The target was methylated-DNA--protein-cysteine methyltransferase from Euryarchaeota.

Target sequence: MHRRIIRGGDEAVEVIEGGARFGLWYVHVRWSGTTVYQVRFSRIPISGPVPVALTQYLSGRIVDLSTLTCGSPPAGEHYARIYEEVQRIPYGETVTYGEVAERSGTTARVVGQALSRNMLPLIIPCHRVVARDGIGGFTPDPAIKADLLAMEQRGKRQSRRRTED

Starting minibinder: QTLEEALDNLAYFQFDEEEVRKVVEAHRKNGGSEASREKAYEEYKDEFEDYSENAIYQFMDYLAKNPDITEEEILEEFRKLR

A model of the two together, with the target as the first chain:
């Protein structure tokens, strides 16, 4: 468990770093309370807690991760409109880069740049933004994006079965 | 991830005690490590729906990090969630 102290507002906050398993990957998360400062996929194991909503999501459950607060530094505000539009994409749905661009008042090229620099994948669900002719990119490996999309489709199918009971 | 959290995900996917027992036994029979996880899952996958795959992998990760926890201790915790 790694701890760092970051001052926010009137009180010092203790930042925790932990990991969650997703397939052959470890998802490294820096967070405090409901605020998440970084999410990254790595092959390197890490111990420590992460927000329960993230482990539930990564297990294949339908979870609304918008309940977690983005703790990105102010320098990330350049892409704020793009990230806000991406956060509106529901679980199990996708939109194209062009559609995000229209909604955020920019170009698909700029959307691609913003998403490649996303420090908070999953919370800002850039995996739900796809090209017209393929899934598009994802750091560090597009296979992760494919797996996330497939997991979300399976989760929707399972949820419909439970609801129809 | 705690034991309770990993088991809560299995409960969400409607695992019963025997299914949890089978996962523990398959994992440990195949070496009980992160490296053996895929082999254990392959032996077991036809018994479970594909939507629970990631919950099983998370639970096996817990087991690999906690090799001394007994099957009885795991099932006792699982019963508390049911």
């Amino acid at each position: 468990m790694h701890r760092r102290i970051i001052r926010g507002g009137d009180e010092a906050v203790e930042v925790i770093e932990g990991g969650a398993r997703f397939g052959l990957w470890y998802v490294h998360v820096r967070w405090s309370g409901t605020t998440v400062y970084q999410v990254r996929f790595s092959r390197i194991p890490i111990s420590g807690p992460v927000p329960v909503a993230l482990t539930q999501y990564l297990s294949g459950r339908i979870v609304d991760l918008s309940t977690l607060t983005c703790g990105s530094p102010p320098a990330g505000e350049h892409y704020a409109r793009i990230y806000e539009e991406v956060q509106r994409i529901p679980y199990g749905e996708t939109v194209t880069y062009g559609e995000v661009a229209e909604r955020s008042g920019t170009t698909a090229r700029v959307v691609g740049q913003a998403l490649s620099r996303n420090m908070l994948p999953l919370i800002i669900p850039c995996h739900r933004v796809v090209a017209r002719d393929g899934i598009g990119g994802f750091t560090p490996d597009p296979a992760i994006k494919a797996d996330l999309l497939a997991m979300e489709q399976r989760g929707k199918r399972q949820s419909r079965r439970r609801t129809e009971d | 991830q705690t034991l309770e959290e990993a088991l809560d995900n299995l409960a969400y996917f409607q695992f019963d005690e025997e299914e949890v027992r089978k996962v523990v036994e398959a994992h440990r029979k195949n070496g009980g490590s992160e490296a053996s996880r895929e082999k254990a899952y392959e032996e077991y996958k036809d018994e479970f729906e594909d939507y629970s795959e990631n919950a099983i992998y998370q639970f096996m990760d817990y087991l690999a990090k906690n090799p001394d926890i007994t099957e009885e201790e795991i099932l006792e915790e699982f019963r508390k969630l049911r």

All structures and binding outcomes here were predicted by computer, not measured in the lab.

The first variant made one change to the starting design, which served as the baseline: Phe13Gln, in the binder's helix 1. Phe13 had rested against the target's Ser59, Gly60, Arg61 and Gln158. The variant underperformed badly in silico. It had no reliable bound pose, possibly because a flexible, polar glutamine could not replace the broad face of an aromatic ring.

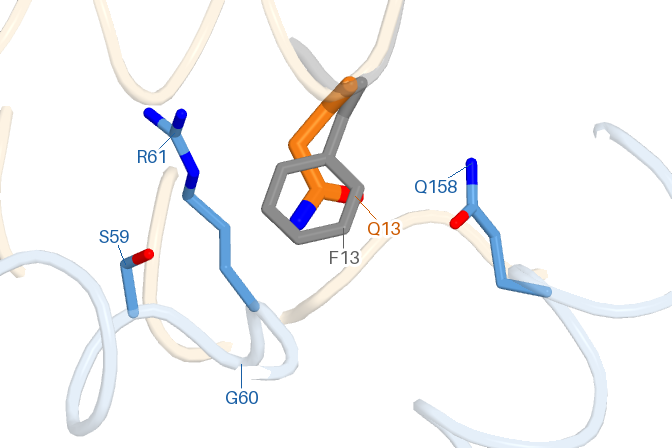
Phe13Gln overlaid on the baseline pose, with the old side chain in gray, the new one in orange, and target Ser59, Gly60, Arg61 and Gln158 in blue. Dashes in these pictures mark polar contacts in a single prediction; a bond that most other predictions lack is treated as absent in the text.

Next came Gln1Lys with Tyr12Ala. Gln1, at the binder's tip, had only grazed target Thr55, while Tyr12 in helix 1 lay against target Arg61 and Arg162 and made a backbone hydrogen bond with the latter. The pair was predicted to be strongly deleterious, and the binder could not be placed with confidence. Losing the tyrosine ring seemed the likelier cause, though neither change was tested alone.

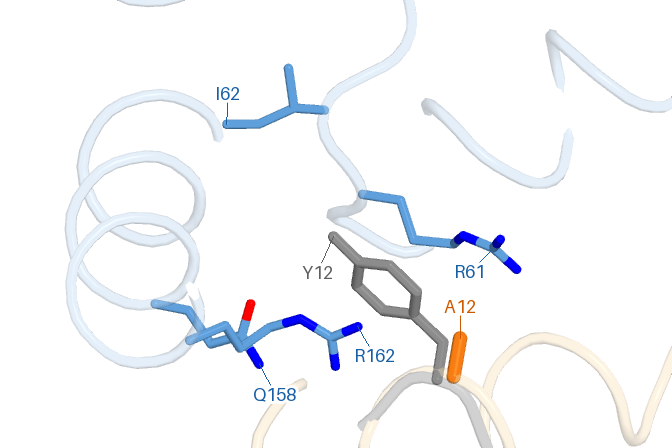
Tyr12Ala overlaid on the baseline pose, near target Arg61, Ile62, Gln158 and Arg162.

Ala55Asn altered a helix 4 residue whose backbone was hydrogen-bonded to the backbone of target Ser59. In silico, it underperformed by a wide margin. No dependable pose emerged. A bond between backbones brings two chains close, so there may have been little room for a larger side chain.

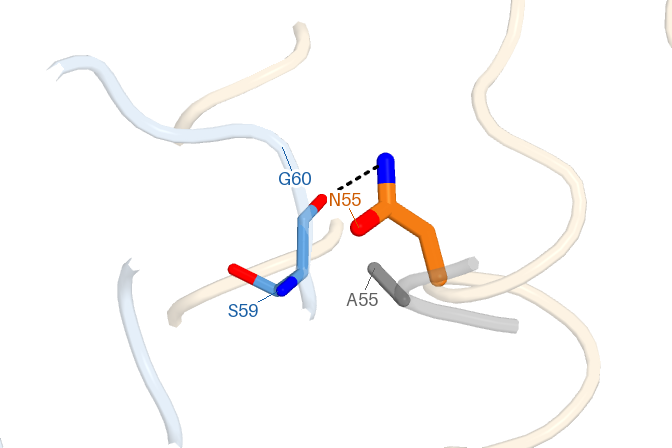
Ala55Asn beside target Ser59 and Gly60.

Glu5Arg and Asn54Ser were made together. Glu5 in helix 1 had touched target Val52, and Asn54 in helix 4 had nestled against target Phe22 and Ser59. The predicted effect was severely deleterious, leaving the binding geometry uncertain. Serine may have been too short to keep the packing, or the added positive charge may have suited this arginine-rich surface poorly.

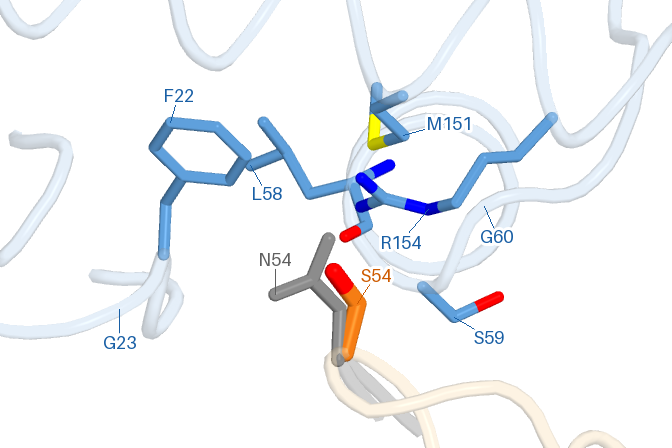
Asn54Ser overlaid on the baseline pose, among target residues including Phe22, Gly23, Leu58 and Ser59.

Another variant combined Glu34Arg in helix 3 with Gln58Leu in helix 4. Glu34 had hydrogen-bonded to target Tyr26, while Gln58 had bonded to the backbone of target Thr55 and leaned on Ser59. This variant greatly underperformed in silico and gave no trustworthy pose. Leucine's side chain cannot form hydrogen bonds, and arginine reversed a charge, so either could have been responsible.

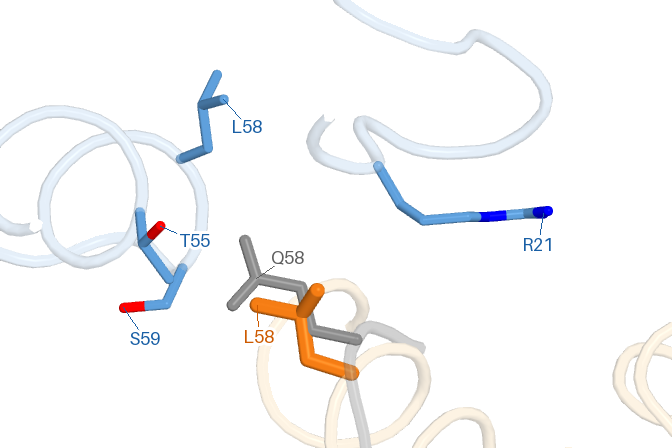
Gln58Leu with target Arg21, Thr55, Leu58 and Ser59.

Gln58His then changed only the glutamine that met target Thr55 and Ser59. It was predicted to be deleterious, though less drastically than the preceding variants. The pose was again uncertain. Histidine can form hydrogen bonds, but its ring probably could not present them where glutamine's amide did.

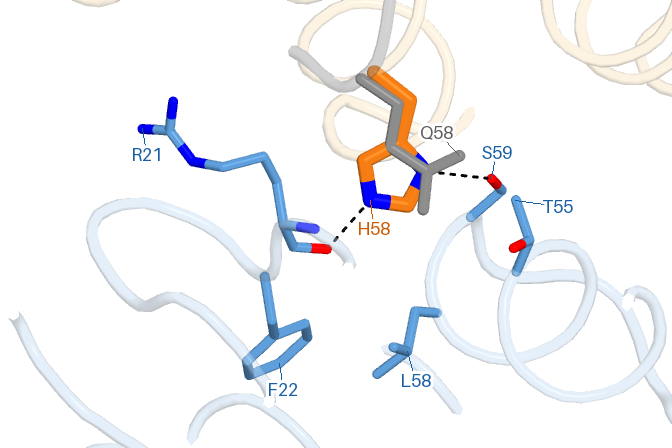
Gln58His with target Arg21, Phe22, Thr55, Leu58 and Ser59.

Gln58Trp put a large aromatic side chain in the same spot, in place of the amide that reached the backbone of target Thr55. It underperformed heavily in silico. No convincing complex was modelled, which suggested that extra bulk was no substitute for glutamine's shape and bonding.

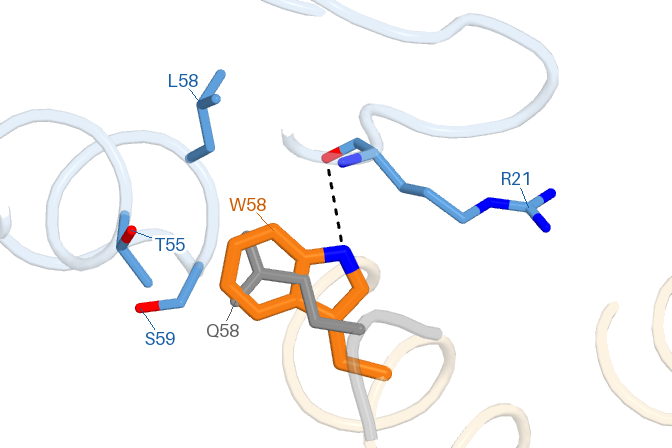
Gln58Trp with target Arg21, Thr55, Leu58 and Ser59.

Back in helix 1, Tyr12Glu replaced the ring lying against target Arg61 and Arg162 with an acid. The change was predicted to be highly deleterious, and the binder had no well-defined position. Although glutamate complements arginine in charge, this site appeared to need the ring's packing, in keeping with the earlier variant containing Tyr12Ala.

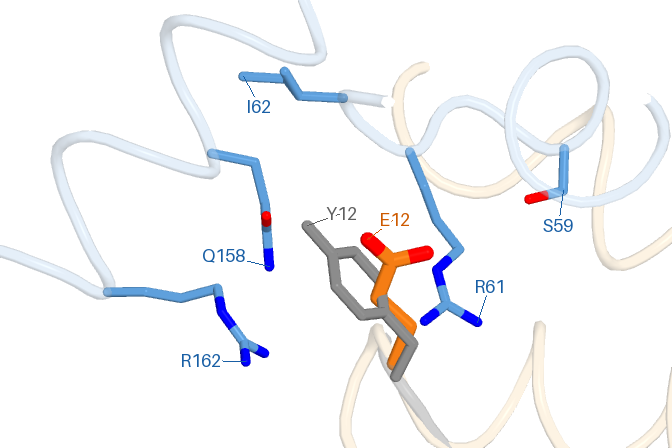
Tyr12Glu overlaid on the baseline pose, near target Ser59, Arg61, Ile62, Gln158 and Arg162.

Gln14Asp lay in the loop after helix 1, where the glutamine had only brushed target Arg162. This variant outperformed the baseline in silico. Asp14 formed a salt bridge with Arg162, and the gain plausibly came from placing a negative charge near that arginine while giving up little contact. The change was carried forward into a new baseline.

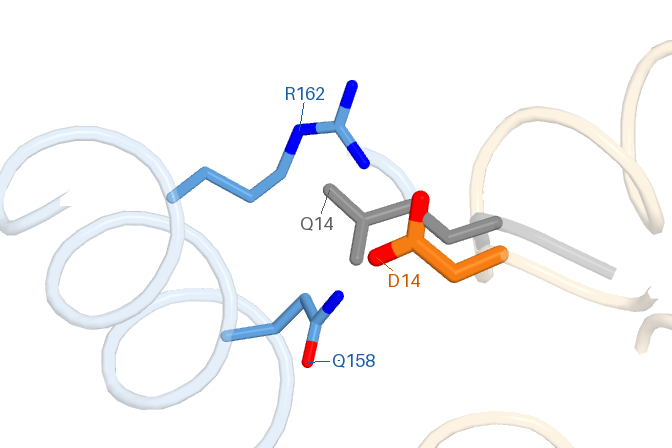
Gln14Asp beside target Gln158 and Arg162.

On that background came Asn9Gln and Glu38Arg. Asn9 in helix 1 had sat against target Ser59 and hydrogen-bonded to Arg61, while Glu38 in helix 3 had touched target Leu24. Together they were predicted to be strongly deleterious. With no reliable pose to inspect, the cause stayed open: the longer amide may have fitted poorly, or the target's positive charges may have repelled the new arginine.

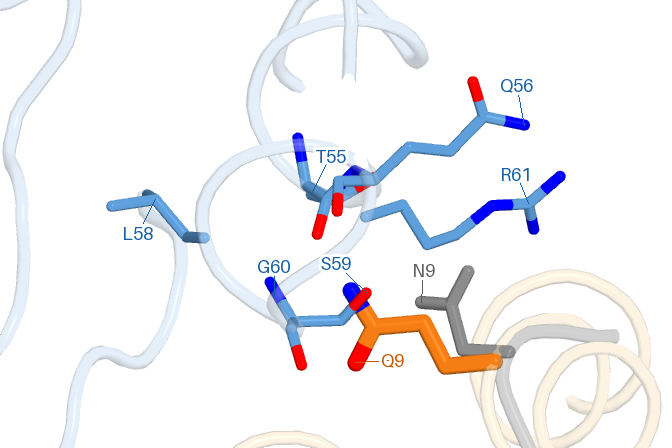
Asn9Gln overlaid on the baseline pose, among target residues including Thr55, Gln56, Ser59 and Arg61.

Asp8Tyr swapped out a helix 1 acid that had formed a salt bridge with target Arg61. The result underperformed sharply in silico and could not be positioned with any certainty. Tyrosine is uncharged, so the loss of that ion pair was the simplest explanation.

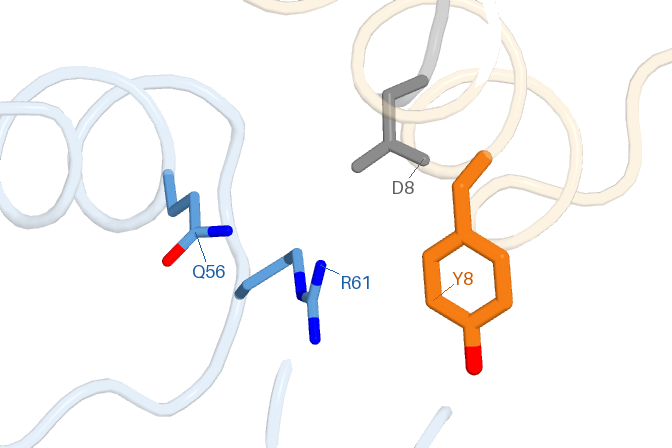
Asp8Tyr beside target Gln56 and Arg61.

Gln58His was then tried on the baseline carrying Asp14. Here Gln58 had hydrogen-bonded to the backbones of target Arg21 and Thr55 and pressed against Arg21 and Ser59. This time the change was predicted to be severely deleterious. Once more no dependable pose appeared, consistent with a need for glutamine's particular reach and bonding geometry.

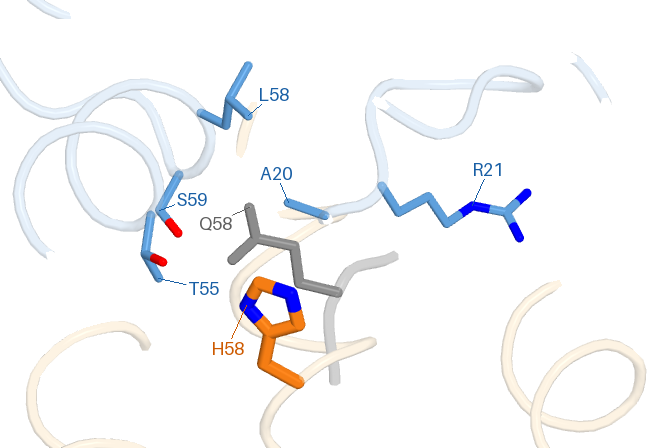
Gln58His with target Ala20, Arg21, Thr55, Leu58 and Ser59.

The following variant paired Arg37Ile with Asp50Glu. Arg37 in helix 3 had hydrogen-bonded to target Tyr26 and sat near the likewise positive Arg21. Asp50 in helix 4 had rested on target Arg154 and made a backbone hydrogen bond with it. The pair outperformed the baseline by a large margin in silico.

Glu50 now formed a salt bridge with target Arg154 while still lying against it, and Ile37 only skimmed target Arg21. Elsewhere, the binder's Tyr57 settled against Arg21, and its Glu34 lost the hydrogen bond to target Tyr26 but paired with Arg21. Relief of charge repulsion and glutamate's longer reach may both have helped, although their shares could not be separated. Both changes joined the baseline.

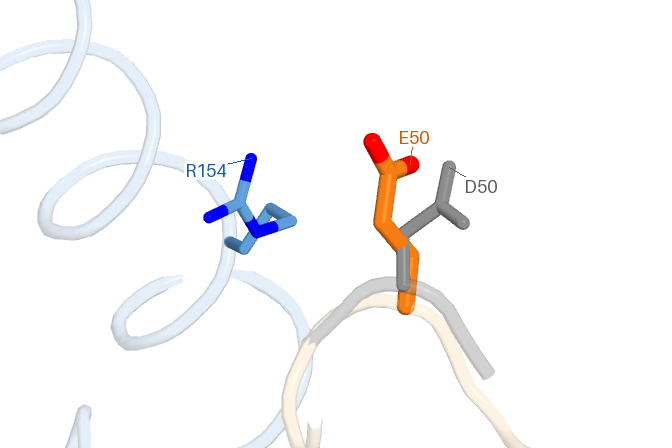
Asp50Glu beside target Arg154.

Glu53Arg and Gln58Ser both fell in helix 4. Glu53 had made only glancing contact with target Arg154, whereas Gln58 bonded to the backbones of target Arg21 and Thr55. In silico, the variant greatly underperformed. Arg53 scarcely reached target Gly23, Ser58 only grazed target Arg21, and the binder's Phe13 lost its contact with target Ser59. Serine was probably too short to keep glutamine's bonds, though the charge reversal may also have contributed.

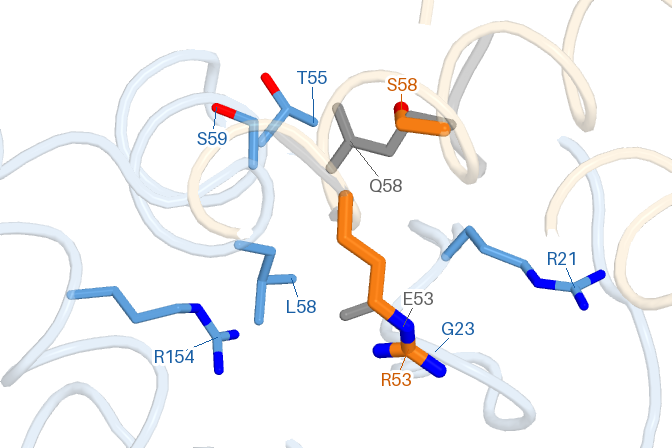
Gln58Ser and Glu53Arg with target Arg21, Gly23, Thr55, Leu58, Ser59 and Arg154.

Glu34Trp with Gln58Tyr introduced aromatic rings in place of the acid paired with target Arg21 and the amide bonded to the target's backbone. The combination was predicted to be highly deleterious. It yielded no credible pose, perhaps because neither ring could reproduce the polar contacts it replaced.

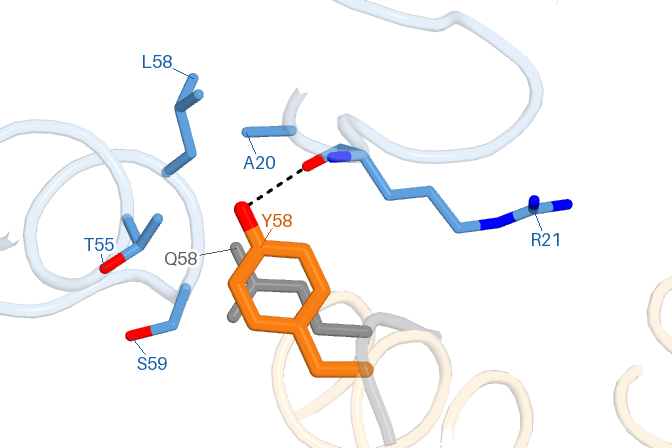
Gln58Tyr with target Ala20, Arg21, Thr55, Leu58 and Ser59.

Asp14Glu was then combined with Ala55Asp. Asp14 had held the loop's salt bridge to target Arg162, and Ala55 the backbone bond to target Ser59. This variant underperformed markedly in silico, falling far below the baseline. Glu14 had no stable contact, but Asp55 kept the backbone bond. The binder even gained contacts, with Ile37 on target Arg21, Tyr57 on target Leu24, and Asn54 bonding to the backbone of target Gly23. The contacts alone did not explain so large a drop, though confining a charge at position 55 might have been costly.

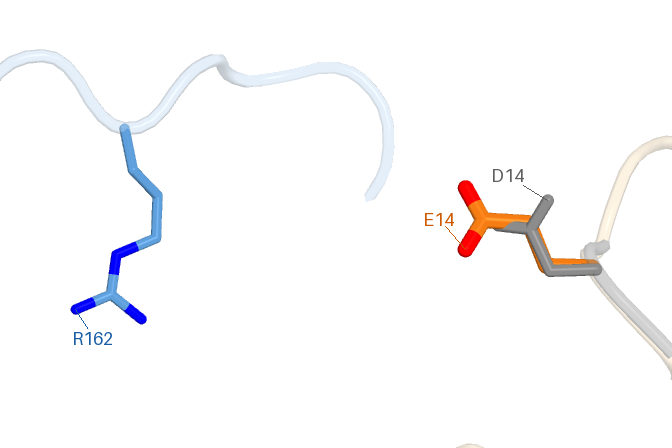
Asp14Glu beside target Arg162.

Asp14Glu was also made alone, lengthening the acid that paired with target Arg162 by one carbon. It was predicted to be neutral, and the baseline kept Asp14. Glu14 only brushed Arg162, so a nearby negative charge may have mattered more than a fixed salt bridge. The result also pointed to Ala55Asp as the main liability in the previous variant.

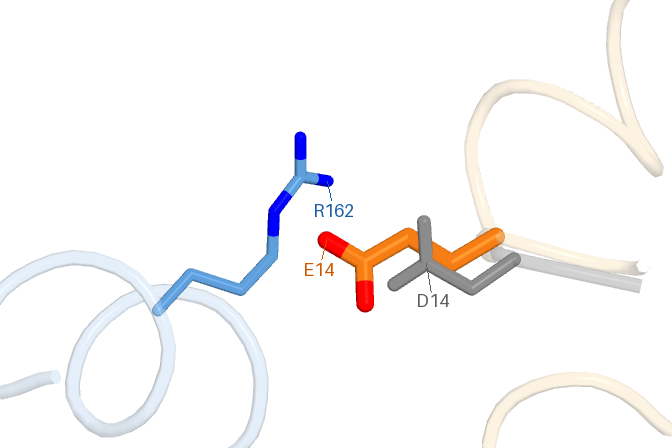
Asp14Glu with target Arg162.

The best design overall carried Gln14Asp, Arg37Ile and Asp50Glu. It far outperformed the starting design in silico, and its interface was modelled with confidence.

Final sequence: QTLEEALDNLAYFDFDEEEVRKVVEAHRKNGGSEASIEKAYEEYKDEFEEYSENAIYQFMDYLAKNPDITEEEILEEFRKLR

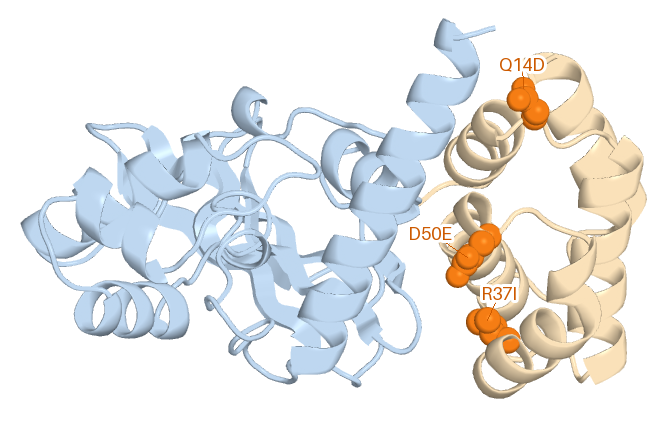
The whole final complex, with the target in pale blue, the binder in pale orange, and the side chains changed by Gln14Asp, Arg37Ile and Asp50Glu as orange spheres.

Taken together, the predictions favored a binder that fitted closely around the target's Ser59 and offered acids to the surrounding arginines. In binder helix 1, that meant aromatic rings at positions 12 and 13 against target Arg61, with Asp8 supplying a salt bridge and Asn9 a hydrogen bond to the same residue. In helix 4, it meant a small alanine at position 55, where the backbones met, and glutamine at 58 to reach the backbones of target Arg21 and Thr55. Binder Asn54 and Tyr57 added packing, though their individual worth, like that of Asn9, was not isolated.

Around this core, the best model placed an acid at binder position 14 near target Arg162, Glu50 against target Arg154, and Glu34 and Asp61 against target Arg21, with an uncharged residue at binder position 37. The predictions argued against removing the helix 1 rings or Asp8, enlarging Ala55, or replacing Gln58 with any of the residues tried. Every variant that turned a binder glutamate into arginine also fared poorly, though always alongside another change. Negative charge was favored where it could approach a target arginine without displacing an aromatic ring or crowding the meeting of the backbones.